The starting design is an antibody Fv that sits against thioredoxin from Sharpea. VH does most of the touching, with CDR-H2 along a strand of the target and CDR-H3 across a helix and nearby loops, while VL adds a smaller nonpolar patch.

Target: MNKEEFKKSLADQGYVLVDFYASWCGPCKTMDNVLDEVISQFDDLSLIKIDVDKERRLAMAYGVMSLPAIILFHHGNALYQFIGLTSREEIVKKIEELKNGK

Starting design: VH: EVQLVESGGGLVKPGGSLRLSCAASGFTFNNIWMHWVRQTPEKRLEWVATINGIINVEYFPDSVKGRFTISRDNAKNSLYLQMNSLRAEDTAVYYCARDTRDEDSWYGYMMDVWGQGTTVTVSS VL: DIVMTQTPLSLSVTPGQPASISCKSSQRLSFENVPAFINWYLQKPGQSPQLLIYYGSNRFSGVPDRFSGSGSGTDFTLKISRVEAEDVGVYYCMQILQVPRTFGGGTKVEIK

Here is the predicted structure of the unmutated complex.
């Protein structure tokens, strides 16, 4: 799936966190619990997980340089990328900032 | 062949503004993450700003957030740092740096090329 | 923020002798099956920093094999097996796990 196809697949969705991960990535596993907690705090936020070994071209097209990498989308537009291990509080704070019209 | 050249440093009073430029050459600029890092008079290195070249997301530490803006002009292969409300603690040599993109790895090189630096002095 | 603590502050080394520089992080930087999230840089006198070691132990292009990086958890080491005159300068570690990127305070290496 290329970048334009992926963008279209998200076009009718509101806010989406896209988790770029690999099964061998230890810190990615740490983020699983963090992201579950984040999702539970927002009624209008969904989570999609992308295995970078299965979707290599897509990850590269979004500039994924290291793992973990989590990108917030709104209606198919990338708004922000969280780099590395990020706390629930930091992710929630950034999402609230972006929803308020950054 | 890869080269980064900073400019725009100078002497400014507290509360003033400066705009730094970084001219890039010898590589494909468009998809490369770019950074500003400063070195204080005490020789400490402090990260100042990052811009994602693909989705144009900007990152700042709390110490400069709200005062500094990072931007890029891909047509001119140039990176910029707009510094407002300058303080004495912003006195430093400012470097621009790039990441390397490695299409065969999920781990690029962080800040593999640095410019020569431009000096900003904030003093009464 | 991840605090990076570098020791010693300075080293004075006889040419041809080994040198060892420690960097300790306030949070874990190594994980199973992935590279350690730490880089090492050298700033030679009058120059900008240059990358030596990326992701814990990988030598950057053109870096001599006398430079090696190692460590795990929160404890990381840069070793120079035989110090040469061209190795003089200040060495910095940097964590690359998260934002804000943070550096160690530096270790000055001199030839005596």
């Amino acid at each position: 799936m290329n970048k334009e196809e992926f963008k279209k697949s998200l076009a009718d969705q509101g806010y989406v966190l896209v988790d770029f991960y690999a099964s061998w990535c230890g810190p990615c596993k740490t983020m699983d619990n963090v992201l579950d907690e984040v999702i539970s705090q927002f009624d209008d936020l969904s989570l999609i997980k992308i295995d970078v070994d299965k979707e290599r071209r897509l990850a590269m097209a979004y500039g994924v340089m290291s793992l973990p990498a989590i990108i917030l989308f709104h209606h198919g537009n990338a708004l922000y990328q969280f780099i590395g291990l990020t706390s629930r509080e930091e992710i929630v704070k950034k999402i609230e900032e972006l929803k308020n019209g950054k | 062949e890869v080269q980064l050249v900073e400019s725009g440093g100078g002497l400014v009073k507290p509360g003033g503004s400066l705009r730094l430029s970084c001219a890039a050459s010898g590589f494909t600029f468009n998809n490369i993450w770019m950074h500003w890092v400063r070195q204080t008079p005490e020789k400490r290195l402090e990260w100042v700003a990052t811009i994602n070249g693909i989705i144009n997301v900007e990152y700042f530490p709390d110490s400069v957030k709200g005062r500094f803006t990072i931007s890029r002009d891909n047509a001119k292969n140039s990176l910029y740092l707009q510094m407002n409300s300058l303080r004495a603690e912003d006195t430093a040599v400012y470097y621009c740096a790039r990441d390397t993109r490695d299409e065969d790895s999920w781990y690029g090189y962080m800040m593999d090329v640095w410019g020569q630096g431009t000096t900003v002095t904030v003093s009464s | 923020d991840i605090v990076m603590t570098q020791t010693p502050l300075s080293l004075s080394v006889t040419p041809g002798q080994p040198a060892s520089i420690s960097c300790k992080s306030s949070q874990r930087l190594s994980f199973e099956n992935v590279p350690a999230f730490i880089n090492w840089y050298l700033q030679k006198p009058g120059q900008s920093p240059q990358l030596l070691i990326y992701y814990g132990s990988n030598r950057f292009s053109g870096v001599p094999d006398r430079f090696s990086g190692s460590g795990s958890g929160t404890d990381f080491t840069l070793k120079i097996s035989r110090v040469e005159a061209e190795d003089v300068g200040v060495y910095y570690c940097m964590q690359i796990l998260q934002v804000p990127r943070t550096f160690g305070g530096g270790t000055k290496v001199e030839i005596k």

All structures and binding changes described here are computational predictions, not experimental observations. Numbering runs sequentially along each chain, and binder residues are marked VH or VL. Each mutant is built on the reference, the best design so far, and compared with it.

## Mutant 1: VH Val57

Q: What happens on changing VH Val57 to Thr in CDR-H2?

A: The change is computed to be favorable, and this mutant becomes the reference. Both residues rest against target Tyr80. Threonine keeps valine's branched shape and adds a hydroxyl, which may suit the polar backbone of the neighboring strand.

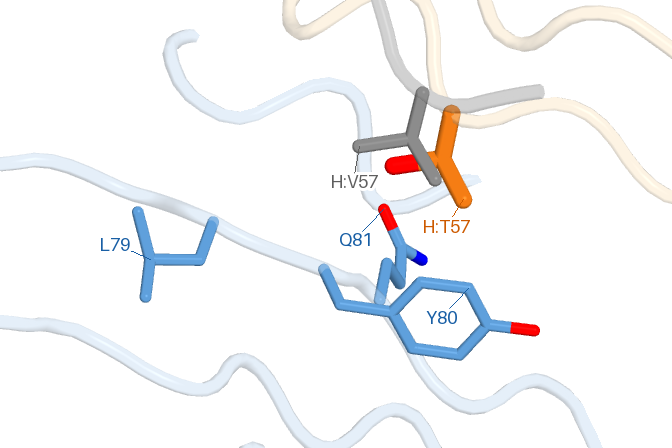
VH Val57 to Thr beside target Tyr80 and Gln81, with the old side chain gray, the new one orange and target residues blue. Dashes in these pictures mark polar contacts in a single prediction; the description keeps to bonds found in a majority of the models.

## Mutant 2: VH Trp106, VL Val34

Q: How about VH Trp106 to Leu in CDR-H3, with VL Val34 to Gly in CDR-L1?

A: This is a better predicted binder, and both changes carry forward. Leucine keeps target Val52 but gives up other tryptophan contacts, including target Trp24, which the glycine only grazes. Meanwhile, VH Gly108 gains a backbone hydrogen bond with target Met65. Less bulk may let the loops settle, though neither change can be credited alone.

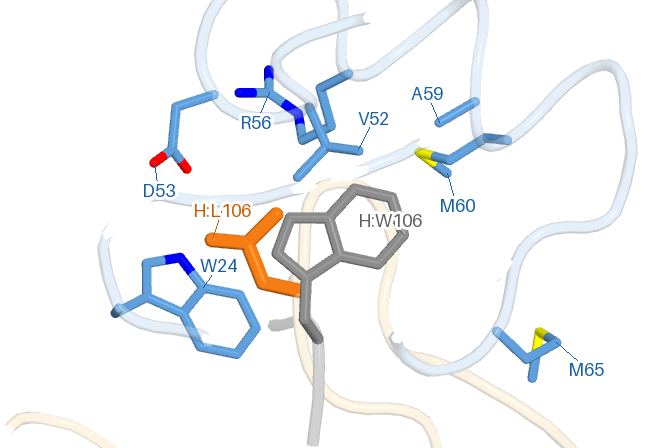
VH Trp106 to Leu among target Trp24, Val52, Arg56 and Met65.

## Mutant 3: VH Trp33, VH Ile54

Q: What comes of VH Trp33 to Phe in CDR-H1 and VH Ile54 to Val in CDR-H2?

A: Predicted binding is about the same, so the reference stays. Phenylalanine still meets target Met65 and Ile83, but loses target Gln81 and a hydrogen bond to the backbone of target Gly63. Valine preserves the contacts with target Tyr62 and Gly63. The remaining packing may be enough.

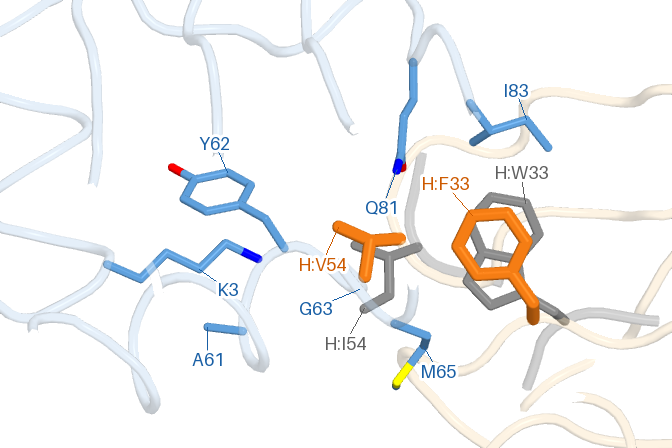
VH Trp33 to Phe and VH Ile54 to Val near target Tyr62, Gly63, Met65 and Ile83.

## Mutant 4: VH Arg101, VL Gly34

Q: What if VH Arg101 to Asn, in CDR-H3, is paired with VL Gly34 to Ala?

A: The pair is predicted to weaken binding sharply. Arginine lies against target Met60 and Met65 and hydrogen-bonds to the backbone of target Val64. The shorter asparagine keeps only target Met65, while alanine merely brushes the surface. Lost reach is a plausible cause, though the loop may also miss glycine's flexibility.

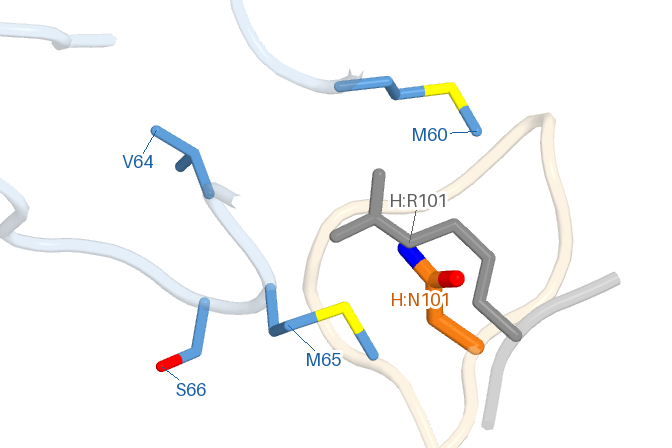
VH Arg101 to Asn beside target Met60, Val64 and Met65.

## Mutant 5: VL Leu97, VL Val99

Q: How does CDR-L3 take VL Leu97 to Tyr and VL Val99 to Trp?

A: The result is a far poorer predicted binder. Tyrosine still touches target Pro27 but loses leucine's packing and backbone hydrogen bond with target Leu85. Tryptophan meets target Ile83, as valine did. The bulky rings may push the loop out of place.

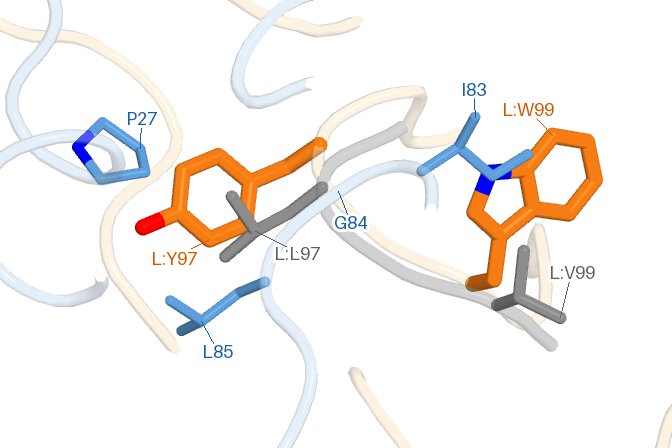
VL Leu97 to Tyr and VL Val99 to Trp near target Pro27, Ile83 and Leu85.

## Mutant 6: VH Asp99, VL Tyr55

Q: What follows from VH Asp99 to Arg in CDR-H3 and VL Tyr55 to Gly in CDR-L2?

A: Together they are expected to hurt badly. Both original residues only skim the target, and glycine makes no lasting contact. The new arginine packs and hydrogen-bonds with target Met65, but VH Arg101 loses its hold on target Met60, Val64 and Met65. The two arginines may crowd or repel each other.

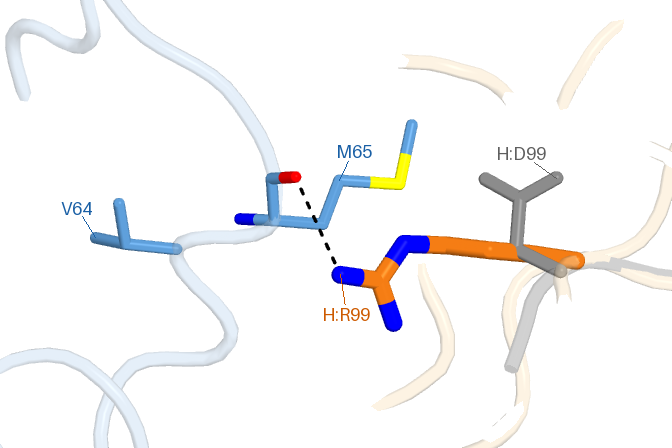
VH Asp99 to Arg beside target Val64 and Met65.

## Mutant 7: VH Tyr59

Q: What does VH Tyr59 to Phe do in CDR-H2?

A: It is computed to be unfavorable. The ring stays on target Ile83 but loses its packing with target Tyr80 and Gln81, along with a hydrogen bond to the latter's backbone. Only a hydroxyl is removed, which suggests that this group anchors the ring.

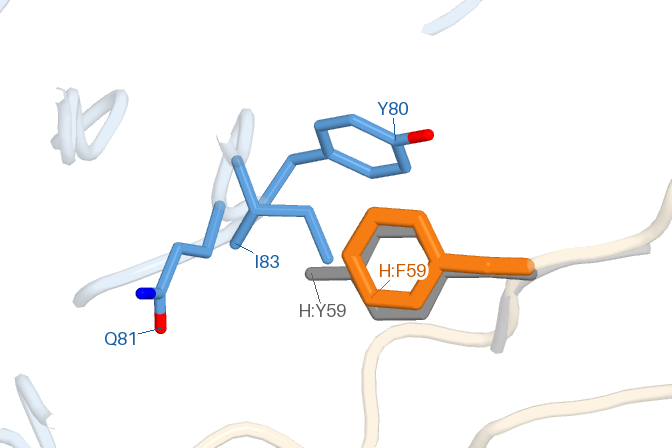
VH Tyr59 to Phe beside target Tyr80, Gln81 and Ile83.

## Mutant 8: VH Thr57, VH Arg101

Q: How do VH Thr57 to Phe and VH Arg101 to Ile fare?

A: They are predicted to weaken binding. Phenylalanine spreads along the target strand from Ala78 to Gln81. Isoleucine keeps target Met60 and Met65, but its side chain cannot hydrogen-bond to target Val64. Broader packing apparently does not make up for the polar groups removed.

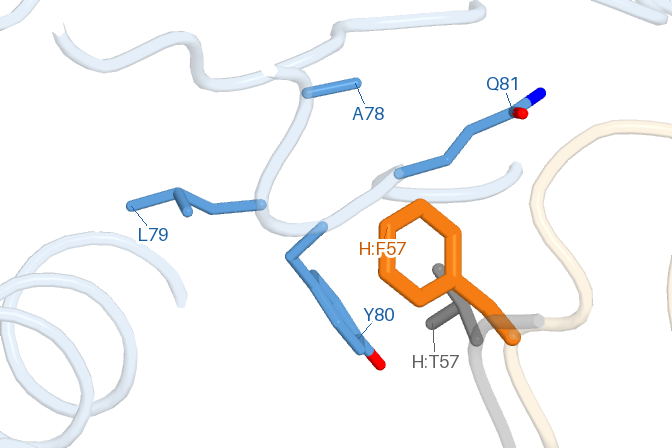
VH Thr57 to Phe along target Ala78, Leu79, Tyr80 and Gln81.

## Mutant 9: VH Tyr107, VL Phe37

Q: What about VH Tyr107 to Gln in CDR-H3, with VL Phe37 to Tyr in CDR-L1?

A: The pair is expected to help, and both changes join the reference. Each keeps its predecessor's partner: target Trp24 for glutamine, target Pro27 for tyrosine. Elsewhere, VH Asn52 gains a hydrogen bond to target Gln81 and VH Leu106 reaches target Ala59. The benefit may be indirect, since the local contacts do not explain it.

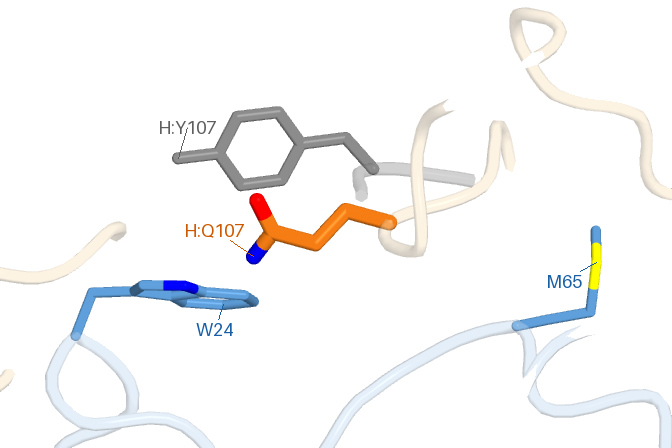
VH Tyr107 to Gln near target Trp24 and Met65.

## Mutant 10: VL Tyr37

Q: What is the effect of VL Tyr37 to Asp?

A: It is computed to be strongly unfavorable. Tyrosine rests on target Pro27, which aspartate hardly reaches. Aromatic rings pack well against proline, and a short, charged side chain probably cannot replace that surface. VH Thr57 also loses a hydrogen bond that it makes in the reference, to the backbone of target Gln81.

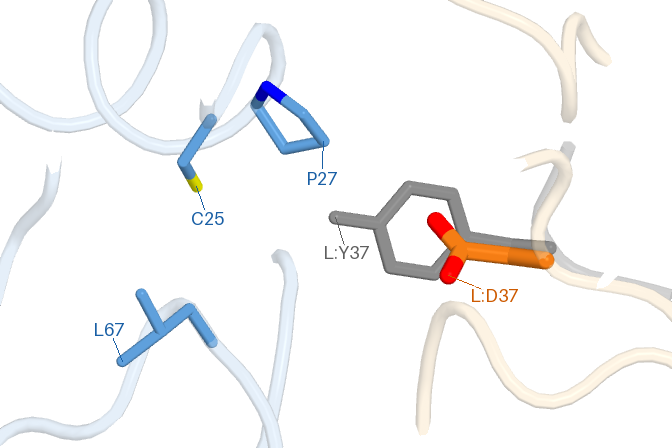
VL Tyr37 to Asp near target Cys25, Pro27 and Leu67.

## Mutant 11: VH Ile55, VL Gln98

Q: Where do VH Ile55 to Phe in CDR-H2 and VL Gln98 to Phe in CDR-L3 lead?

A: They are computed to be roughly neutral and are not kept. The VH ring adds packing along target Leu79 to Gln81, and the VL ring settles on target Leu85. However, VH Asn52 and VH Thr57 lose their hydrogen bonds to target Gln81, so gains and losses may cancel.

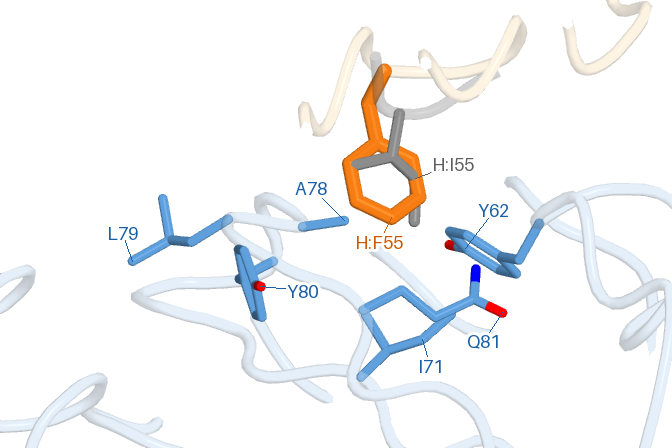
VH Ile55 to Phe near target Ile71, Ala78, Tyr80 and Gln81.

## Mutant 12: VH Arg101, VL Leu97

Q: What happens with VH Arg101 to Tyr and VL Leu97 to Gly?

A: This is a much poorer predicted binder. Tyrosine covers target Met60 and Met65 but misses the hydrogen bond to target Val64. Glycine retains the backbone bond with target Leu85 but has no side chain to lay against it or target Pro27. Either loss could be responsible.

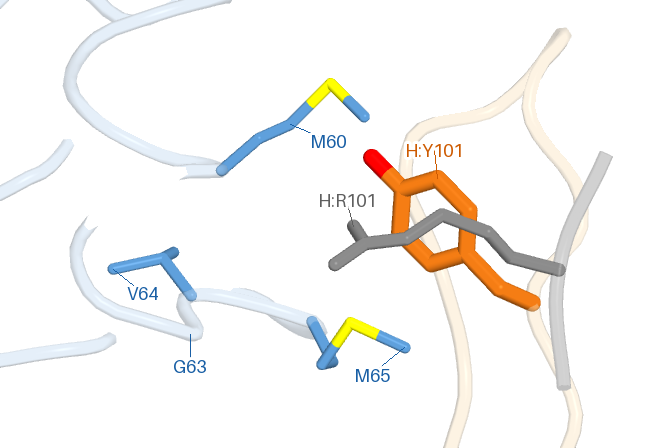
VH Arg101 to Tyr beside target Met60, Val64 and Met65.

## Mutant 13: VH Tyr59, VL Leu97

Q: How does VH Tyr59 to His combine with VL Leu97 to Trp?

A: The combination is expected to hurt greatly. In the reference, these positions hold the target strand around Gln81 and the patch at target Pro27 and Leu85. The mutant cannot be placed reliably on the target, so its contacts offer no explanation.

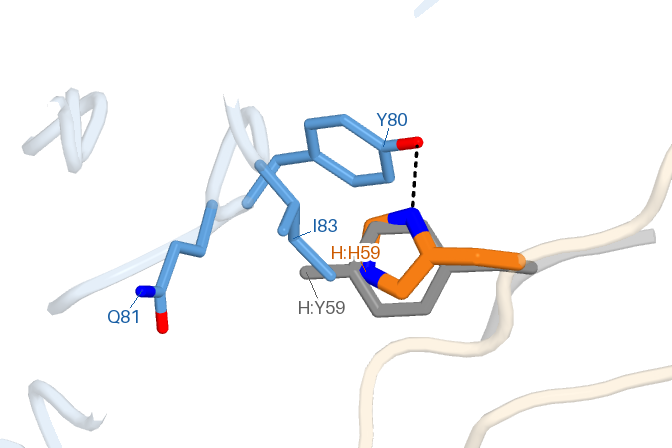
VH Tyr59 to His with target Tyr80, Gln81 and Ile83.

## Mutant 14: VH Asn52, VL Pro100

Q: What comes of VH Asn52 to Leu in CDR-H2 and VL Pro100 to Asn in CDR-L3?

A: Predicted binding hardly moves, and the reference stands. Leucine trades a hydrogen bond to target Gln81 for packing against target Gln81 and Ile83, perhaps an even exchange. Neither residue at VL position 100 touches the target consistently.

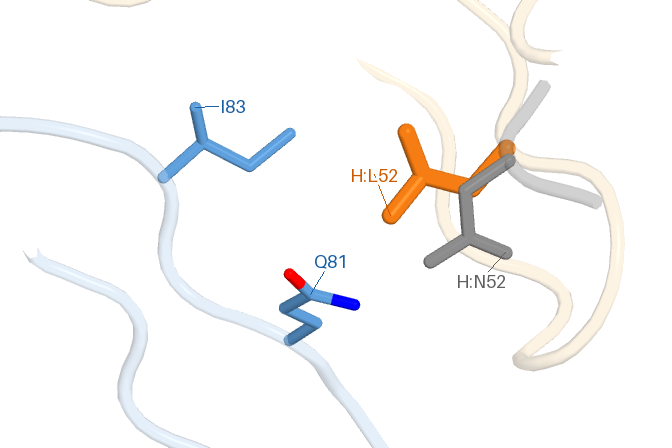
VH Asn52 to Leu beside target Gln81 and Ile83.

## Mutant 15: VH Tyr59

Q: What does VH Tyr59 to His do alone?

A: It leaves predicted binding about level and is not adopted. Unlike phenylalanine, histidine preserves the hydrogen bond to the backbone of target Gln81, and it adds one to target Tyr80. This suggests that mutant 13 suffers from VL Leu97 to Trp, alone or in combination.

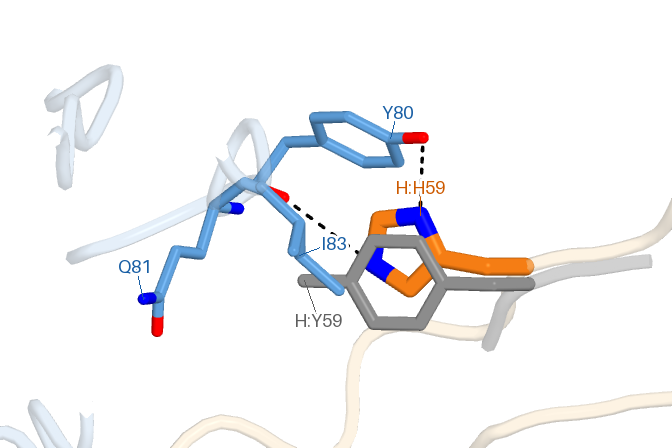
VH Tyr59 to His beside target Tyr80, Gln81 and Ile83.

## Mutant 16: VH Thr57, VH Tyr59

Q: How about VH Thr57 to Glu with VH Tyr59 to Arg?

A: The pair is predicted to weaken binding severely. Arginine makes much the same contacts as histidine did. Glutamate stays on target Tyr80 but loses threonine's hydrogen bond to target Gln81, and VH Asn52 loses its own. Long, charged side chains may fit this strand poorly, though the blame cannot be divided.

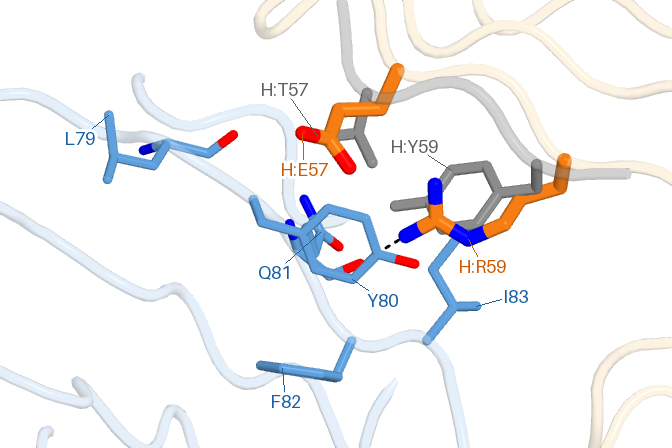
VH Thr57 to Glu and VH Tyr59 to Arg along target Leu79 to Ile83.

## What this target wants

The best design is mutant 9, a far better predicted binder than the start. It carries VH Thr57, VH Leu106, VH Gln107, VL Gly34 and VL Tyr37.

Final design: VH: EVQLVESGGGLVKPGGSLRLSCAASGFTFNNIWMHWVRQTPEKRLEWVATINGIINTEYFPDSVKGRFTISRDNAKNSLYLQMNSLRAEDTAVYYCARDTRDEDSLQGYMMDVWGQGTTVTVSS VL: DIVMTQTPLSLSVTPGQPASISCKSSQRLSFENGPAYINWYLQKPGQSPQLLIYYGSNRFSGVPDRFSGSGSGTDFTLKISRVEAEDVGVYYCMQILQVPRTFGGGTKVEIK

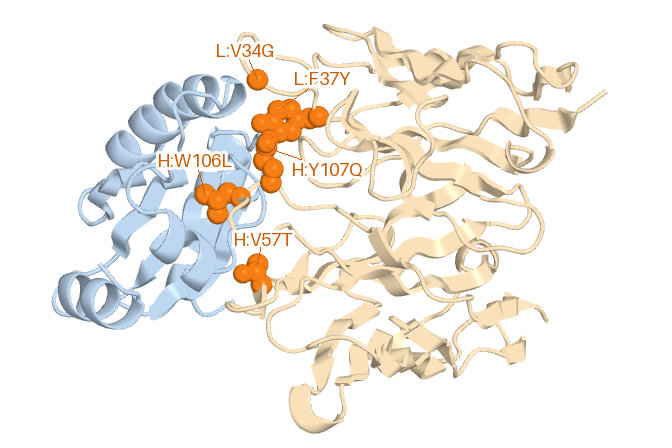
The whole final complex, with the target pale blue, the binder pale orange and side chains that differ from the start as orange spheres.

Along the target strand at Tyr80 to Ile83, the predictions favor packing combined with hydrogen bonds to the backbone: a small threonine at VH 57 and a polar ring, tyrosine or histidine, at VH 59. Around target Met60 to Met65, they favor VH Arg101, which both packs and reaches the backbone. Near target Trp24 and Val52, they prefer the smaller pairing of VH Leu106 and VL Gly34.

At target Pro27 and Leu85, the predictions favor an aromatic ring at VL 37 and leucine at VL 97. The cases for VL Leu97 and VH Arg101 are consistent but rest on paired changes.

The predictions argue against aspartate at VL 37, phenylalanine at VH 59, bulky rings at VL 97 and 99 together, and charges at VH 57 and 59 together. A second arginine near VH Arg101 also looks risky. Extra packing brings no predicted gain in the mutants that give up hydrogen bonds along the way.